Biochemist: The target is the preprotein translocase subunit SecB from Cytophagales: MADKRIPFFIKAINTLEFATLPNIYKKEENVRITTNFQIGIDEKNNGIAVLLELNYTCNKNPFIIFKIQNEFGVDNDSFESFKNTKENKIIVPKGFLNHLAAMTVGTVRGVLHEKLKKTEFSEFLLPAIDVSEIPNEDMEYPLEQVAKKKKA

The starting nanobody is: QVQLQESGGGLVQAGGSLRLSCAASGGTFSLFAMAWFRQAPGKAREFAAGIGTHKGKTDYEDSVKGRFTISRDNAKNTMYLQMNSLKPEDTAVYYCAATTWGTFGGGLEHSHFDYWGKGTQVTVSS

Predicted starting complex, target first:
């Protein structure tokens, strides 16, 4: 293929956890924001999931806990092109994953804002996040093994 | 389906050493990030050590740094936890865990793991 365009769509947005703990927050103290991204494959459904776990902490204790994921569906021909059956793995391009991560950051920013809007934490926003290291190289995933009889 | 089986647990005197093994089957072992978690009596399960895919980065919980060493042998589909200078506080059920998800930013301590072993008991007597 001369052009490496990868058609995809947003299949779902899942809020996995959201909690606020007002007793932990101290206005006069520093707030740290931690992020953890996980990116997984759903081979059966030509899917890629991007999960963000976000914590706002005060003195090492979280007072805003937020886990949310985007599920993406990928064009069948494109997803098949990721497969390396000889090495029993799926290889997904870095640039594509960086794009999905960036879209997920946007989703998370919007959903977080709405969830905090009517709380005492309404002024907390997701900061800008550089996704160039999410990931920093093409990602390899195991190809799902399905037990099959050889003569079948 | 990925299956994990721990071994190497037992009773050991404080100051002693123990080596845990986690044998993996199903899937391409070198592509899993893996970790050891432990659960002491009456406490929540806690991260102890983790190792990334292939020759990936290692992470350690602060209380085990310098005493525990996590490693993997991809040819044998086995992860190890070498535990030295053991203390009674290390007494716990140790669980092997694995994920195929890539992890970025927060490291393995903050990751969700898809596959778990049944655990092996480590008891450190004073």
């Amino acid at each position: 293929m001369a052009d490496k365009r990868i058609p995809f769509f947003i299949k779902a947005i899942n809020t996995l956890e959201f909690a606020t703990l007002p007793n932990i927050y101290k206005k006069e103290e520093n707030v740290r924001i931690t992020t953890n991204f996980q990116i997984g494959i759903d081979e059966k459904n030509n899917g890629i999931a991007v999960l963000l776990e976000l914590n706002y902490t005060c003195n090492k204790n979280p007072f805003i806990i937020f886990k949310i994921q985007n599920e993406f569906g990928v064009d069948n021909d494109s997803f098949e092109s990721f497969k390396n059956t000889k090495e029993n793995k799926i290889i997904v391009p870095k640039g594509f994953l960086n794009h999905l991560a960036a879209m997920t950051v946007g989703t998370v920013r919007g959903v977080l804002h709405e969830k905090l809007k009517k709380t005492e934490f309404s002024e907390f926003l997701l900061p800008a996040i550089d996704v160039s290291e999410i990931p920093n190289e093409d990602m390899e995933y195991p190809l799902e093994q399905v037990a099959k009889k050889k003569k079948a | 389906q990925v299956q994990l089986q721990e071994s190497g647990g037992g009773l050991v005197q404080a100051g002693g050493s123990l080596r845990l093994s986690c044998a993996a089957s199903g899937g391409t072992f070198s592509l899993f990030a893996m970790a050891w978690f432990r659960q002491a009596p009456g406490k929540a399960r806690e991260f102890a050590a983790g190792i990334g895919t292939h020759k990936g980065k290692t992470d350690y919980e602060d209380s085990v740094k310098g005493r525990f060493t996590i490693s993997r042998d991809n040819a044998k589909n086995t992860m190890y936890l070498q535990m030295n200078s053991l203390k009674p506080e290390d007494t716990a059920v140790y669980y092997c865990a694995a994920t195929t998800w890539g992890t970025f930013g927060g490291g393995l301590e903050h990751s969700h793991f898809d596959y778990w072993g049944k655990g092996t008991q480590v008891t450190v007597s004073s």

How does it sit?

Structural biologist: Every structure and binding effect here is computed, not measured. With each chain numbered sequentially, CDR3 runs along a target strand, its G102 and F104 pairing backbone to backbone with target I39 and F37. Binder W101 and F104 lay their rings on the surface, while CDR1 rests around target P142.

Biochemist: What does W101L do?

Structural biologist: The tryptophan lies against target Q38, I39, G40 and A49. With leucine, predicted binding is weaker, so the starting design stays. The variant cannot be placed reliably; leucine probably covers too little of this patch.

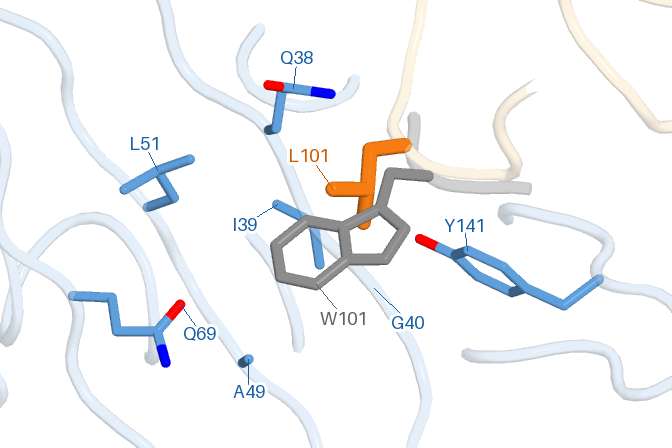
W101L overlaid on the earlier pose, with the old side chain gray, the new one orange, and target residues including Q38, I39, G40 and A49 blue. The close-ups each come from a single predicted structure, whose polar contacts are dashed; the text follows the consensus of the predictions, so the two can differ.

Biochemist: And L31F/F104H?

Structural biologist: L31 in CDR1 touches target Y141 and P142, while F104 nestles among target F37, I39, I134, P135 and M139. The pair weakens predicted binding and is dropped. No dependable pose emerges. Histidine may be too polar for that hydrophobic patch, but either mutation could be responsible.

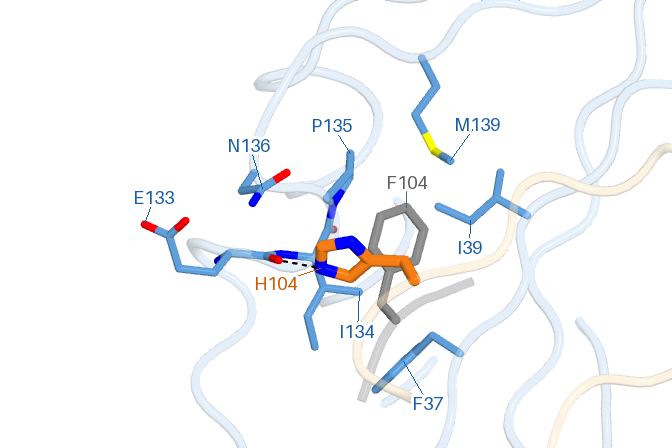
F104H among target F37, I39, I134, P135 and M139.

Biochemist: What about G105P?

Structural biologist: This CDR3 glycine only grazes target T35 and N36. Predicted binding is weaker, so glycine stays. The pose is uncertain, though the loop may need a backbone shape that proline forbids.

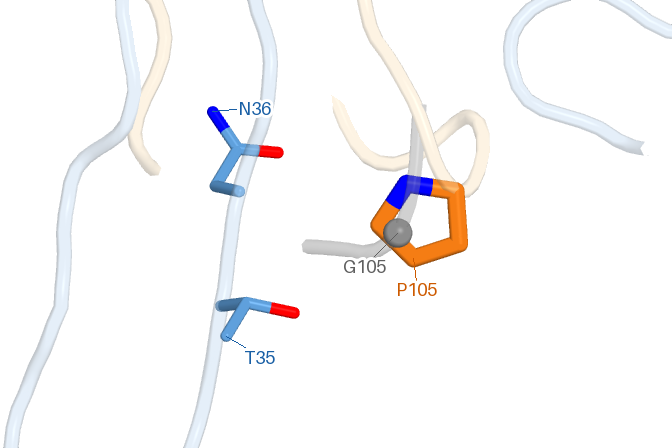
G105P beside target T35 and N36.

Biochemist: How does H54K/H112Q fare?

Structural biologist: H54 in CDR2 has no consistent contact, and the backbone of H112 in CDR3 hydrogen-bonds to target Q38. Predicted binding is stronger, making this the current lead. K54 forms a salt bridge with target E140, and Q112 keeps the backbone bond while settling against Q38. Either mutation could supply the gain.

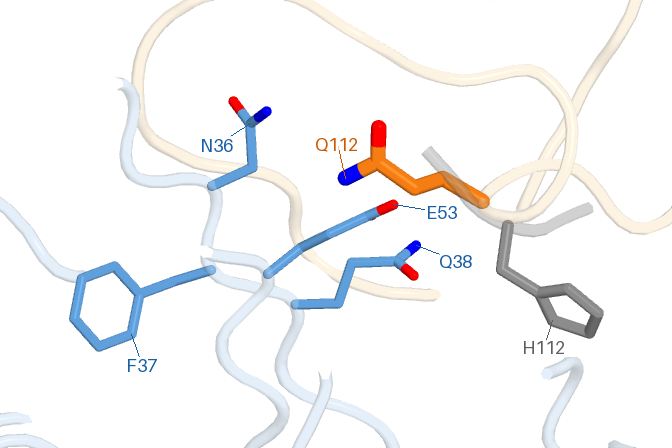
H112Q near target N36, F37, Q38 and E53.

Biochemist: What happens with G107P?

Structural biologist: In the current lead, this CDR3 glycine just brushes target N36. Proline strengthens predicted binding and is carried forward. Its backbone hydrogen-bonds to N36, and its ring may hold the loop in a suitable shape.

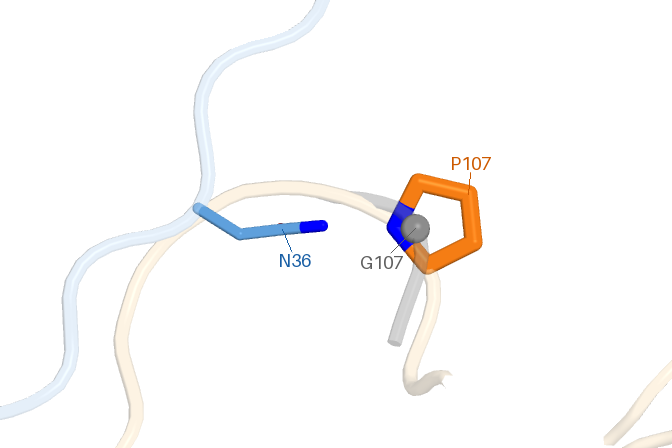
G107P beside target N36.

Biochemist: And G102R?

Structural biologist: G102 pairs with the backbone of target I39. Binding is predicted to be stronger, so arginine joins the current lead. It preserves that pairing, lies along target M139 and Y141, and hydrogen-bonds to the E140 backbone. The pose shifts: binder L31 gains contact with target K89 and E140, while backbone bonds to target T35 and Q38 disappear. The added contacts presumably outweigh those losses.

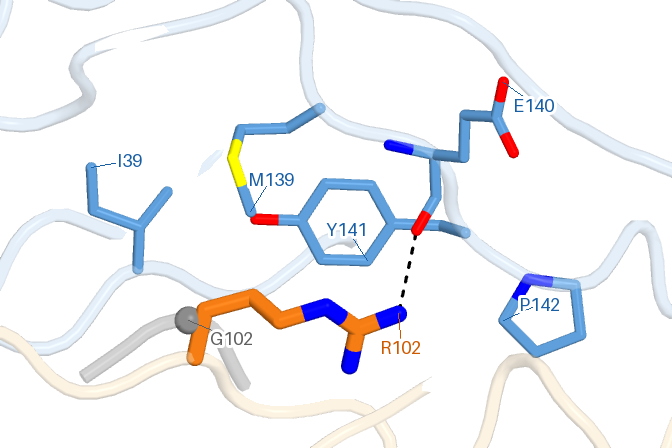
G102R with target I39, M139, E140 and Y141.

Biochemist: What does T28Q do in CDR1?

Structural biologist: Threonine hydrogen-bonds to target N88. Predicted binding hardly changes, so T28 remains. Glutamine touches N88 and bonds to the target backbone at E87 and N88, but binder L31 loses target Y141, perhaps an even trade.

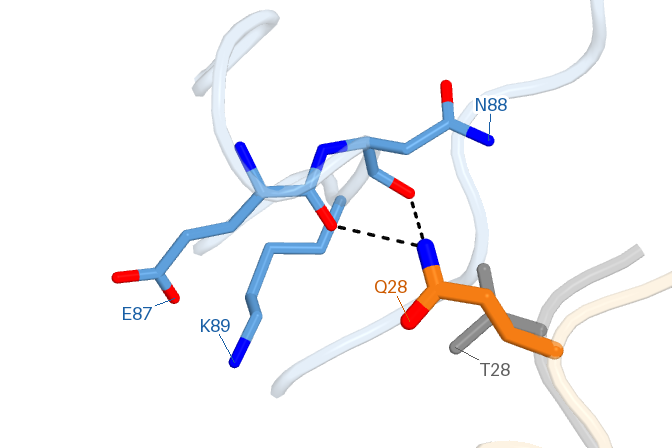
T28Q beside target E87, N88 and K89.

Biochemist: And L108F in CDR3?

Structural biologist: Leucine leans on target Q38. The variant is predicted to bind about as well and is not kept. Phenylalanine finds no lasting contact, and some contacts from binder L31 and G106 vanish. Why that costs so little is unclear.

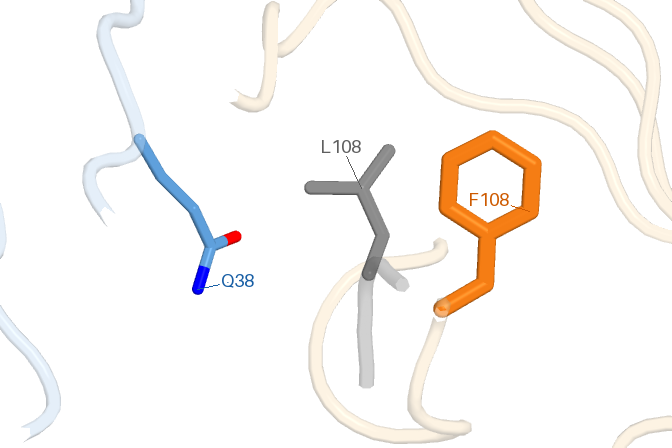
L108F near target Q38.

Biochemist: What about F32Y?

Structural biologist: This CDR1 ring rests on target P142. Predicted binding strengthens, and the variant becomes the current lead. Tyrosine retains P142 while touching and hydrogen-bonding to target E144, which also bonds to binder Y115. The hydroxyl seems to add a polar anchor without sacrificing packing.

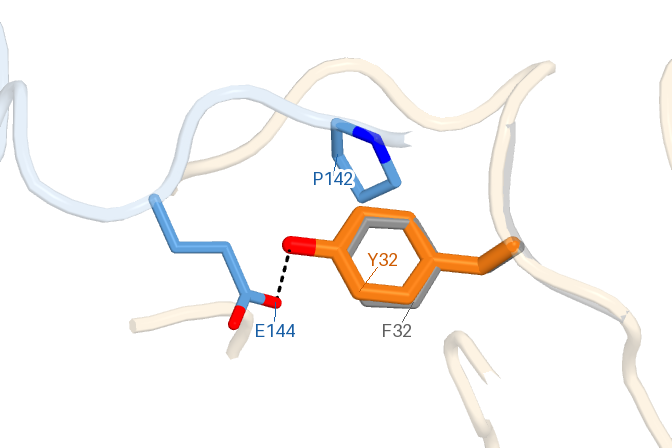
F32Y with target P142 and E144.

Biochemist: How does T103S compare?

Structural biologist: T103 in CDR3 now hydrogen-bonds to target N36. Predicted binding is much the same, so threonine stays. Serine makes that bond too, suggesting the methyl group contributes little.

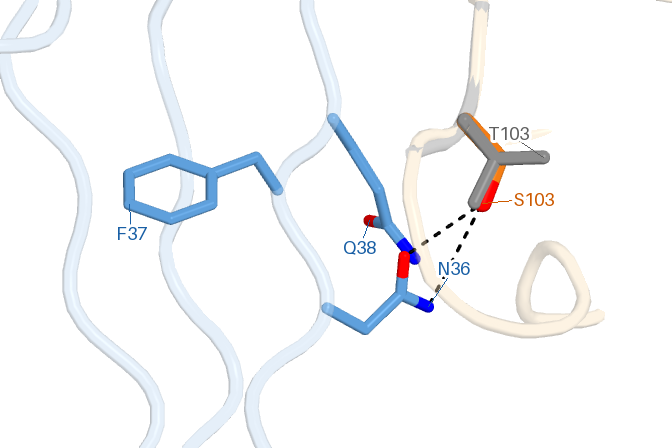
T103S beside target N36, F37 and Q38.

Biochemist: And E109S?

Structural biologist: This CDR3 glutamate forms a salt bridge with target K67 but sits near the negatively charged target E53. Serine leaves predicted binding about level and is not adopted. It scarcely reaches K67; losing both an attraction and a repulsion may cancel out.

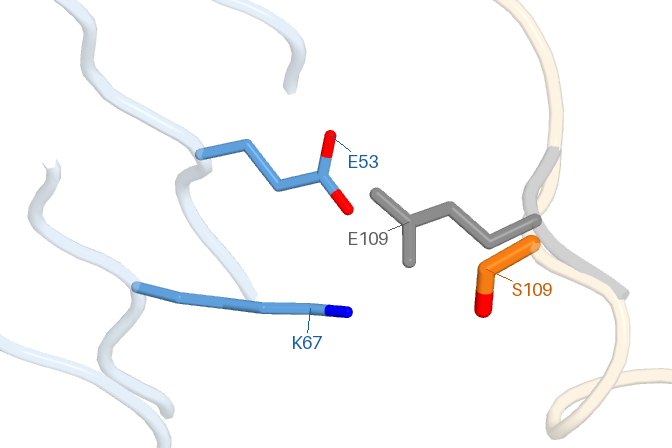
E109S near target E53 and K67.

Biochemist: What does L108H do?

Structural biologist: It replaces the leucine lying against target Q38. There is no clear change in predicted binding, and leucine remains. Histidine has no steady partner. Binder G105 gains a bond to target N36 as T103 loses its own, and binder Y32 lets go of target E144. Leucine's contact looks dispensable, and the E144 bond may not fully explain tyrosine's benefit.

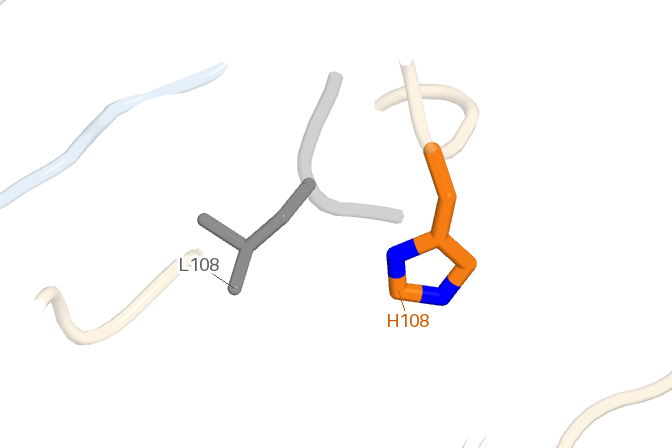
L108H, with the earlier binder overlaid on the new pose and no target residue near enough to draw.

Biochemist: How about L31N?

Structural biologist: L31 now sits against target K89, E140, Y141 and P142. Predicted binding is far weaker, so the current lead stands. There is no trustworthy pose to inspect, but polar asparagine is probably a poor substitute for leucine's hydrophobic packing.

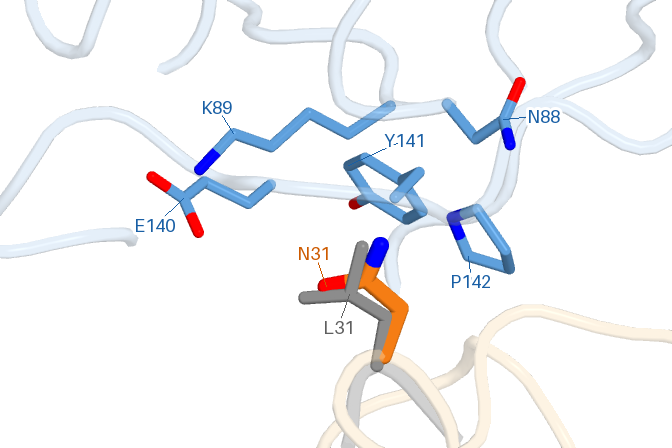
L31N overlaid on the earlier pose, with target K89, E140, Y141 and P142.

Biochemist: And R102E?

Structural biologist: Arginine contacts target M139 and Y141, with hydrogen bonds to the I39 and E140 backbones. Glutamate makes predicted binding much weaker and is discarded. Of those contacts, only the E140 bond goes. Glutamate's side chain cannot donate to a backbone carbonyl, and its charge probably repels E140.

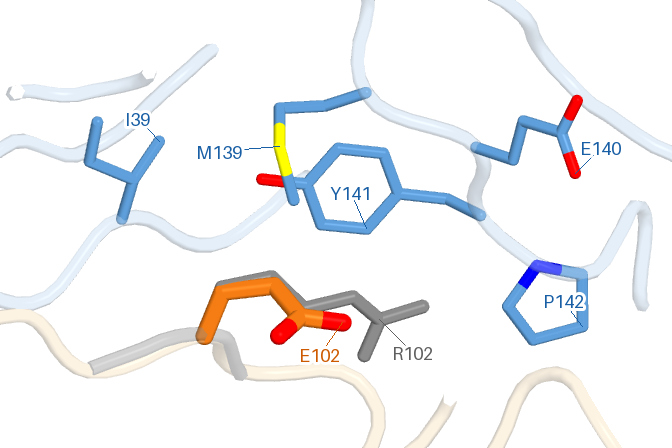
R102E with target I39, M139, E140 and Y141.

Biochemist: What happens with F104R?

Structural biologist: Phenylalanine covers target F37, I39, I134, P135 and M139. Arginine gives weaker predicted binding, so F104 stays. Backbone pairing with F37 survives and a bond to the target E133 backbone appears, but the packing is gone, as is binder G106's bond to target N36. A polar contact apparently cannot replace the ring.

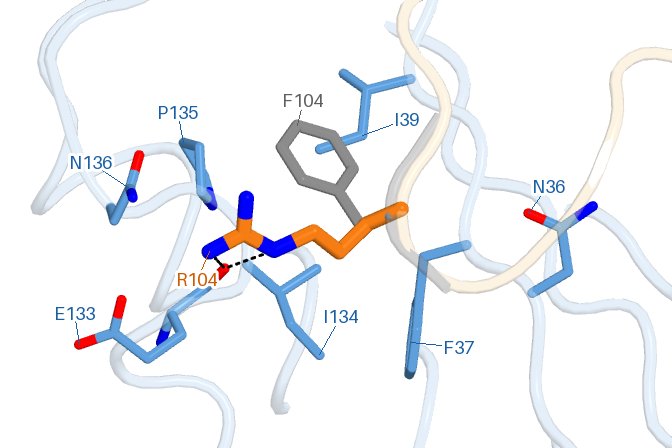
F104R among target F37, I39, E133, I134 and P135.

Biochemist: Which design comes out best overall?

Structural biologist: The one carrying F32Y/H54K/G102R/G107P/H112Q, with a confidently modelled interface and far stronger predicted binding than the start: QVQLQESGGGLVQAGGSLRLSCAASGGTFSLYAMAWFRQAPGKAREFAAGIGTKKGKTDYEDSVKGRFTISRDNAKNTMYLQMNSLKPEDTAVYYCAATTWRTFGGPLEHSQFDYWGKGTQVTVSS

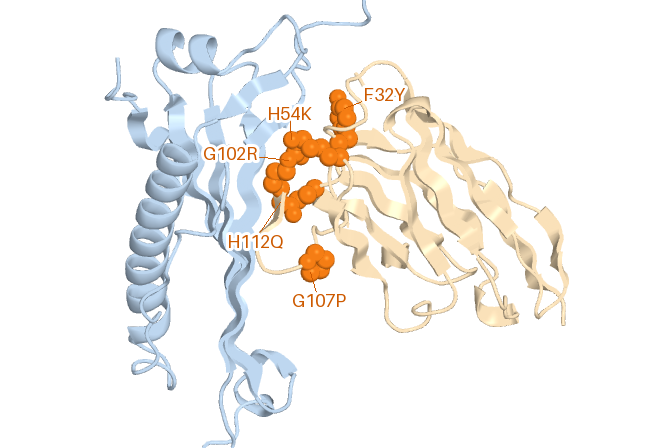
The final complex, with the target pale blue, the binder pale orange and the mutated side chains as orange spheres.

Biochemist: So what does this target want from a binder?

Structural biologist: The predictions favor a CDR3 that pairs with the target backbone at F37 and I39, supported by large aromatic side chains at binder positions 101 and 104. Along the target stretch from M139 to E144, they favor hydrophobic leucine at binder 31, tyrosine at 32 and positively charged arginine at 102. Proline suits 107, and binder K54 and Q112 help as a pair. Positions 28, 103, 108 and 109 tolerate the substitutions tried, without gain.

They argue against shrinking W101 to leucine, putting polar residues at 31 or 104, placing a negative charge at 102, or forcing proline into 105.